Interviewer: The target is the bacterial nitrogen regulatory protein P-II, and the site is a largely helical, acidic surface plus the C-terminal tail. Its sequence is: MKLLVFVLNKEEFLEDVLEAYVEAGVAGATLLDSEGMGRFLAYEVPLFAGFKEFMKGNKPYNKTIISVIKNDDIISRVKTLVDKVVGGLENPGTGIMFTIPVDWATGLVPEDEEV

The starting antibody Fv is: VH: EVQLQESGPGLVKPSETLSLTCTVSGFPLEIHAISWVRQPPGKGLEWLGVMITGVLALYNSVFKSRLTISKDNSKNQVSLKLSSVTAADTAVYYCARKDHAVGGFDYWGQGTLVTVSS VL: DIVLTQSPDSLAVSLGERATINCRASESLYLFGSHRLHWFQQKPGQPPKLLIYRASNRASGIPDRFSGSGSRTDFTLTISSLQAEDVAVYYCHQYRLFLSTFGGGTKVEIK

Predicted structure:
Amino acid sequence: MKLLVFVLNKEEFLEDVLEAYVEAGVAGATLLDSEGMGRFLAYEVPLFAGFKEFMKGNKPYNKTIISVIKNDDIISRVKTLVDKVVGGLENPGTGIMFTIPVDWATGLVPEDEEV
Amino acid sequence: EVQLQESGPGLVKPSETLSLTCTVSGFPLEIHAISWVRQPPGKGLEWLGVMITGVLALYNSVFKSRLTISKDNSKNQVSLKLSSVTAADTAVYYCARKDHAVGGFDYWGQGTLVTVSS
Amino acid sequence: DIVLTQSPDSLAVSLGERATINCRASESLYLFGSHRLHWFQQKPGQPPKLLIYRASNRASGIPDRFSGSGSRTDFTLTISSLQAEDVAVYYCHQYRLFLSTFGGGTKVEIK
């Protein structure tokens, strides 16, 4: 059982990424509005105003999608489909996807094993 | 090579159930949503519904009470059943695949004509 | 539910001249920096063929005489120099969150 985390920096892909999650058999996910540390420092803290060069054309706001997933096959499908949606997950500026182990969870929606 | 092929009876009697199968090859059906679209003779395209996963389907509200779409990944098949048909259900029926990168329907079957007649 | 209204219903254009087809959506199709509108070409006896996706992108293998434009609710398909093989019915299409809607179609003929 793992927490799948996807930090999506390119908001134009969000709806297609969520469709990919549904197609992969993800039973539920939570969207978080998020902000990179570089933007916060550059725009909200005057001492760091010179850091705006980190922001060169990139939007620092992003969406973070979290999902607790029992079936590793679902995680594999998400990786494959999202990679197609964004034109390559390893491309700079796309975002970051990772999993961490979950020891215990409750309130989960049953997963569809017939995807 | 991606292929979709519709099959089923070409003639169905009024009040009976129209039953069609879309057989796919060249891609993993388990990670592709498949839609059914129909076209009455001389008329436009009409979206019927989509099979997303083995248990999740969505339907056009006009047809929801009569329509069932199902999927069998082991047979590479998506099935359509439309109950209580009338002459208005005479159409060419297509299955179409959603493309993940484009977001539209990139591959279509050739279509199969179903005529509802006594 | 989103309704797509195409105009005109039919259009006759001389070879080599410009054909223009309009599609109007009942609500904005703009979402996250893109427009969820597609164009299909359908020739007699054939399935529809994807022509333009997300308002302005040509699908693979589509000649550059085909272009799409527009935003939010008003979209246009343009054939800059009509060829004989372009005689077809053209449909606009919206696909969002697995739900799909087609326009009524526009028949393009040679004058």
């Amino acid at each position: 059982m793992k927490l799948l985390v996807f930090v999506l920096n390119k908001e134009e892909f969000l709806e297609d990424v969520l469709e990919a999650y549904v197609e992969a058999g993800v039973a539920g996910a939570t969207l978080l509005d998020s902000e990179g540390m570089g933007r916060f420092l550059a725009y909200e803290v005057p001492l760091f105003a010179g850091f705006k060069e980190f922001m060169k054309g990139n939007k620092p706001y992003n969406k973070t999608i979290i999902s607790v997933i029992k079936n590793d096959d679902i995680i594999s499908r998400v990786k494959t489909l999202v990679d197609k949606v964004v034109g390559g997950l390893e491309n700079p500026g796309t975002g970051i996807m990772f999993t961490i182990p979950v020891d215990w969870a409750t309130g989960l929606v049953p997963e569809d094993e017939e995807v | 090579e991606v292929q979709l092929q519709e099959s089923g009876p070409g003639l169905v009697k009024p009040s009976e159930t129209l039953s069609l199968t879309c057989t796919v090859s060249g891609f993993p059906l388990e990670i592709h949503a498949i839609s059914w679209v129909r076209q009455p003779p001389g008329k436009g395209l009409e979206w019927l519904g989509v099979m997303i996963t083995g248990v999740l389907a969505l339907y056009n509200s006009v047809f929801k009470s009569r329509l069932t779409i199902s999927k069998d990944n082991s047979k590479n098949q998506v099935s359509l059943k439309l109950s209580s048909v009338t002459a208005a259900d005479t159409a060419v029926y297509y299955c179409a695949r959603k493309d993940h990168a484009v977001g539209g329907f990139d591959y279509w079957g050739q279509g199969t004509l179903v005529t509802v007649s006594s | 539910d989103i309704v797509l209204t195409q105009s005109p219903d039919s259009l006759a254009v001389s070879l080599g001249e410009r054909a223009t087809i309009n599609c109007r959506a009942s609500e904005s199709l703009y979402l996250f920096g893109s427009h969820r509108l597609h164009w299909f070409q359908q020739k007699p006896g054939q399935p529809p063929k994807l022509l333009i996706y997300r308002a302005s992108n040509r699908a693979s293998g589509i000649p550059d005489r085909f272009s799409g434009s527009g935003s939010r609710t008003d979209f246009t398909l343009t054939i800059s120099s009509l060829q004989a093989e372009d005689v077809a019915v053209y449909y606009c299409h919206q696909y969002r969150l697995f739900l799909s809607t087609f326009g009524g179609g526009t028949k393009v003929e040679i004058k």

How should we read the results?

Designer: Every structure and binding effect here is computed, not measured. Numbering is sequential along each chain. Antibody residues are marked heavy or light, and the rest are the target's. Each candidate is compared with the parent, the best design so far.

Interviewer: Is heavy T53M with light F98K predicted to bind worse than the parent?

Designer: Yes, worse. In the parent, heavy T53 hydrogen-bonds to D112 and touches V115, while light F98 lies against E19, V22 and E23. The candidate cannot be placed reliably, and either swap could be responsible.

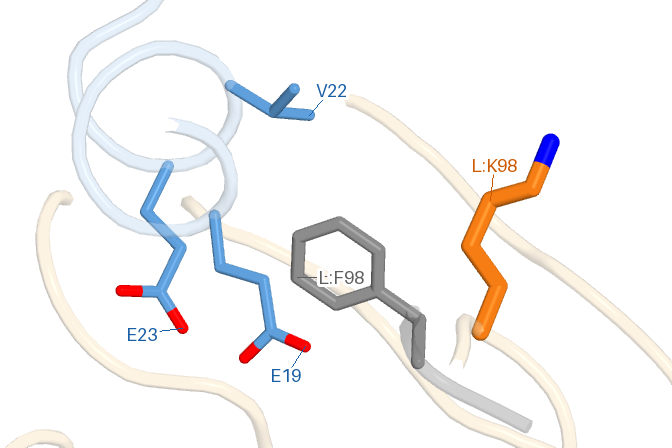
Light F98K is overlaid on the parent's pose near target E19, V22 and E23, with the old side chain gray, the new orange and target residues blue. The close-ups each come from a single predicted structure, whose polar contacts are dashed; the discussion ignores those that don't recur across predictions.

Interviewer: Would you expect light R96K to bind less well?

Designer: Yes, weaker binding is predicted. The arginine forms a salt bridge with E15, and lysine yields no dependable pose. Both are positive, so arginine's reach or forked tip probably matters.

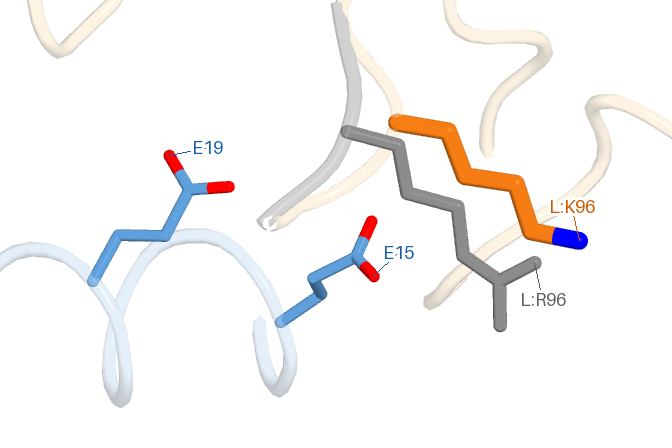
Light R96K is overlaid near target E15 and E19.

Interviewer: Are heavy I31Y, heavy A101T and light L97Y together beneficial, detrimental or neutral?

Designer: Detrimental, by prediction. Heavy I31 rests on R77 and L81, heavy A101 grazes K84, and light L97 meets E15 and E19. The larger replacements may crowd the interface, but their placement is uncertain.

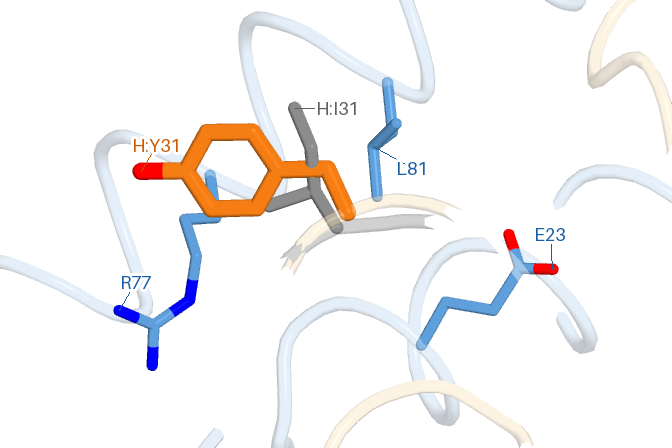
Heavy I31Y is overlaid near target E23, R77 and L81.

Interviewer: How would you tag heavy E30T: better, worse or tie?

Designer: Better in the model, so it becomes the parent. Glutamate only brushes E23 and V115. Threonine settles against V115, and heavy K71 gains a hydrogen bond to that residue's backbone. Removing a negative charge near an acidic surface plausibly helps.

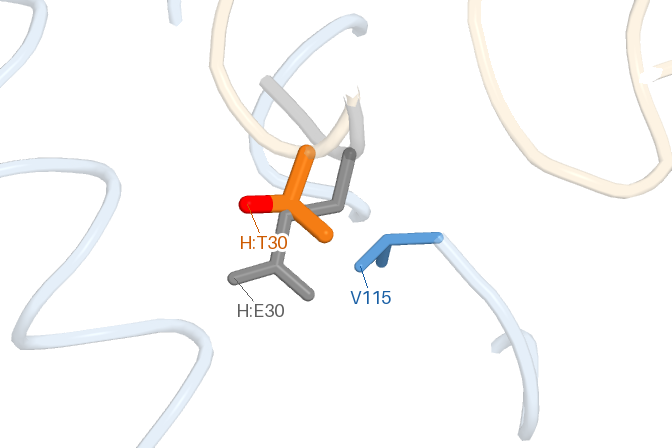
Heavy E30T is shown with target V115.

Interviewer: Is heavy H32Y with light F32Y worse?

Designer: No, it is predicted to bind better, and both swaps stay. Heavy Y32 just reaches K84, where histidine has no stable contact. Light Y32 keeps the packing with E11 and L14 and the backbone bond to E12, and adds packing against E12. Either tyrosine could supply the gain.

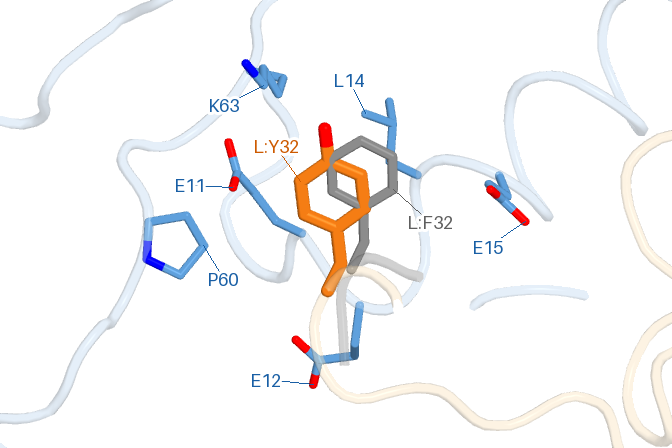
Light F32Y is shown with target E11, E12, L14 and E15.

Interviewer: Is weaker binding predicted for light L97F?

Designer: No, comparable binding is predicted, so the parent stands. Phenylalanine retains leucine's E15 contact and backbone bond to E19, and spreads onto L18 and E19. Light Y32 loses its E12 packing, perhaps offsetting that.

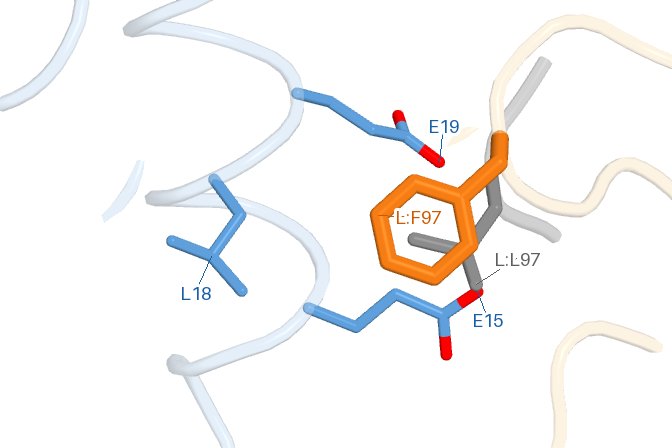
Light L97F is shown with target E15, L18 and E19.

Interviewer: Which label suits heavy V55P with light Y32F?

Designer: Strongly detrimental, as predicted binding goes. In the parent, heavy V55 leans on D112 and light Y32 on E11, E12 and L14. No trustworthy pose emerges for the candidate. Proline may distort its loop, or the lost hydroxyl may matter.

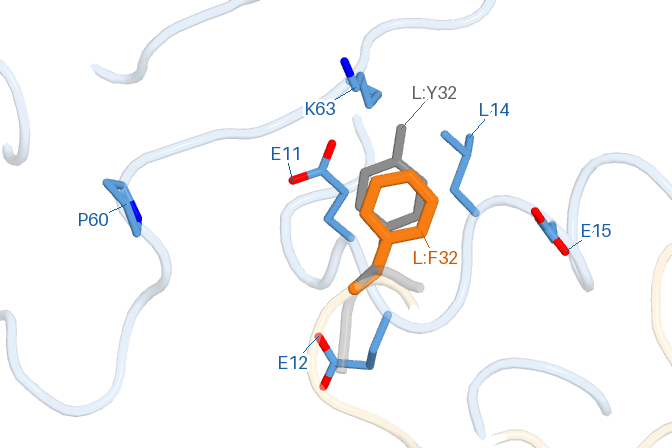
Light Y32F is shown with target E11, E12, L14 and E15.

Interviewer: Better, worse or tie for light L97I?

Designer: Worse, the model says. Isoleucine keeps leucine's contacts and adds a backbone hydrogen bond to E15, against which light R36 now packs too. Light Y32 loses its E12 packing, but that also happens in the phenylalanine tie, so the contacts don't explain the drop.

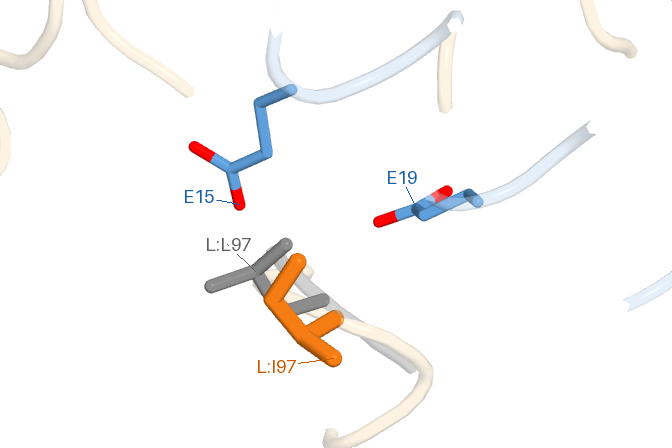
Light L97I is shown with target E15 and E19.

Interviewer: Is heavy A33H worse than the parent?

Designer: Yes, predicted to be far worse. Alanine scarcely reaches E23, whereas histidine packs against it and hydrogen-bonds to it, and other heavy residues gain contacts with T80, K84 and D112. Light R36 loses a salt bridge to E19, but that hardly accounts for so large a fall.

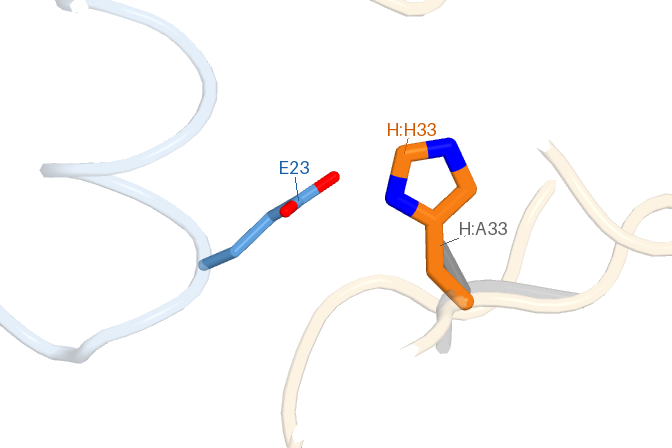
Heavy A33H is shown with target E23.

Interviewer: Would you expect light L31R with light L97R to bind less well?

Designer: Yes, weaker binding is predicted. Both leucines lie against E15, and both arginines form salt bridges with it instead, while the backbone bond to E19 persists. With light R96 already paired to E15, extra charge may be worth less than the lost packing.

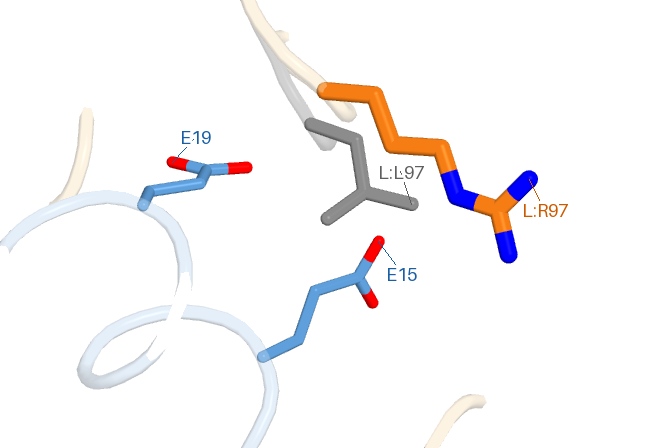
Light L97R is shown with target E15 and E19.

Interviewer: Choose a label for light L31Y with light L97F.

Designer: Beneficial in the prediction, and both carry forward. Light Y31 touches E15 as leucine does, and light F97 again adds packing with L18 and E19. Heavy Y32 gains a hydrogen bond to K84, light Y32 trades E12 packing for E15, and light R36 loses its E19 bridge. Since light L97F alone ties, the new tyrosine seems to matter, by itself or in partnership.

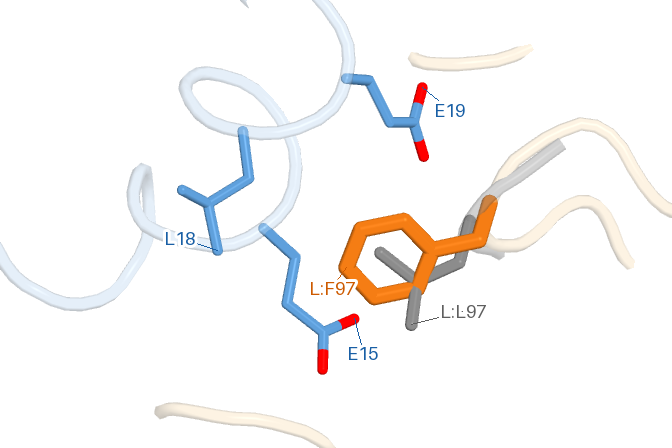
Light L97F is shown beside target E15, L18 and E19.

Interviewer: What tag goes on heavy I52L, heavy V55I and light F97D together?

Designer: Worse, by a large predicted margin. The parent's heavy I52 contacts E23, heavy V55 contacts D112, and light F97 covers E15, L18 and E19. Those last two glutamates would probably repel aspartate, but the new pose is unresolved and the swaps cannot be separated.

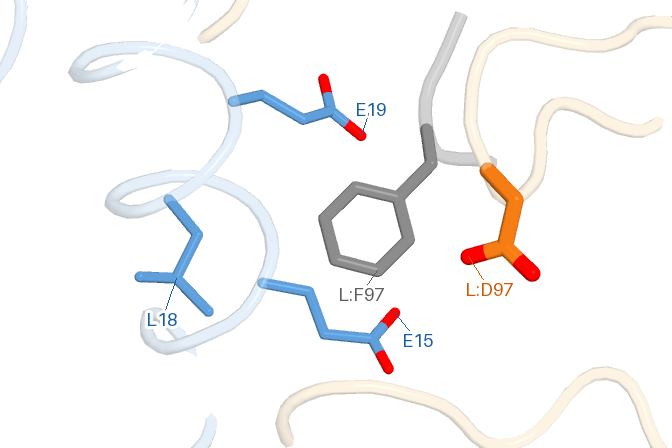
Light F97D is overlaid near target E15, L18 and E19.

Interviewer: Is heavy T53S with light Y95E worse?

Designer: Yes, modelled binding is worse. Serine keeps the D112 hydrogen bond but loses threonine's V115 packing. Light Y95 only skims E19, and glutamate puts a like charge beside it. Heavy T30 and heavy K71 also lose their V115 contacts, and heavy K98 its E23 bridge, apparently outweighing gains elsewhere at R77 and E19.

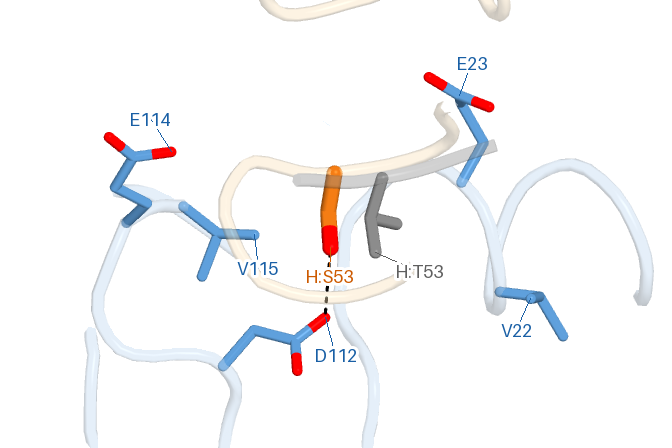
Heavy T53S is shown with target D112, E114 and V115.

Interviewer: Is weaker binding predicted for heavy A33K, heavy G54N and light S34H together?

Designer: No, better binding is predicted, and all three are kept. The small originals hardly reach the target. Heavy K33 lies along E23 and hydrogen-bonds to the backbones of E23 and V115, perhaps because flexible lysine fits where rigid histidine doesn't. Heavy N54 touches and hydrogen-bonds to E114, while light H34 brushes E12, F13 and D16. Light Y95 gains a bond to E19 and heavy I31 packs more widely, though heavy N73 loses its V115 bond and light Y31 its E15 packing. No single swap can take the credit.

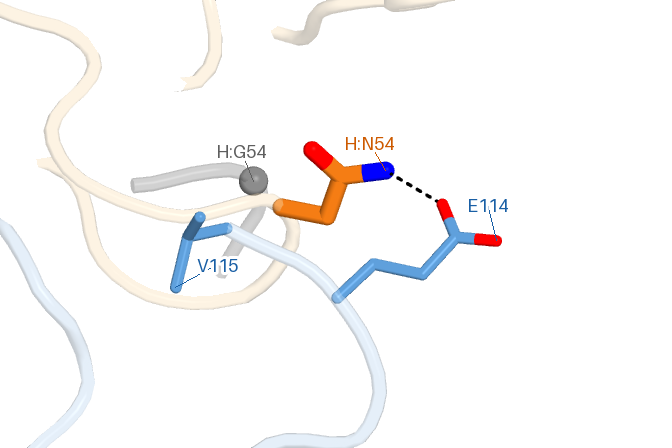
Heavy G54N is shown with target E114 and V115.

Interviewer: Which design is best overall?

Designer: That candidate, predicted to bind far better than the start, with a confidently modelled interface. It carries heavy E30T, H32Y, A33K and G54N, and light L31Y, F32Y, S34H and L97F: VH: EVQLQESGPGLVKPSETLSLTCTVSGFPLTIYKISWVRQPPGKGLEWLGVMITNVLALYNSVFKSRLTISKDNSKNQVSLKLSSVTAADTAVYYCARKDHAVGGFDYWGQGTLVTVSS VL: DIVLTQSPDSLAVSLGERATINCRASESLYYYGHHRLHWFQQKPGQPPKLLIYRASNRASGIPDRFSGSGSRTDFTLTISSLQAEDVAVYYCHQYRFFLSTFGGGTKVEIK

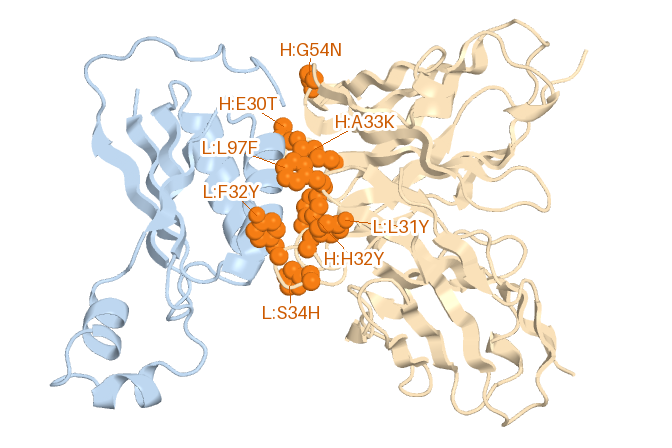
The final complex shows the target in pale blue, the binder in pale orange and the changed side chains as orange spheres.

Interviewer: So what does this target want from a binder?

Designer: The predictions favor well-placed positive charges: light R96 at E15, light R36 and R54 at D16, and heavy K98 at E19 and E23. Around them they favor aromatic packing from light Y32, F97 and F98 along the stretch from E12 to E23, with heavy I31, Y32 and H100 facing R77 to K84. The tail suits polar side chains that pack or hydrogen-bond, such as heavy T30, K33, T53 and N54.

They disfavor glutamate at heavy 30, histidine at heavy 33, lysine at light 96 and isoleucine at light 97. Combined swaps also caution against acids at light 95 or 97, and against trading the packing around E15 for more arginines.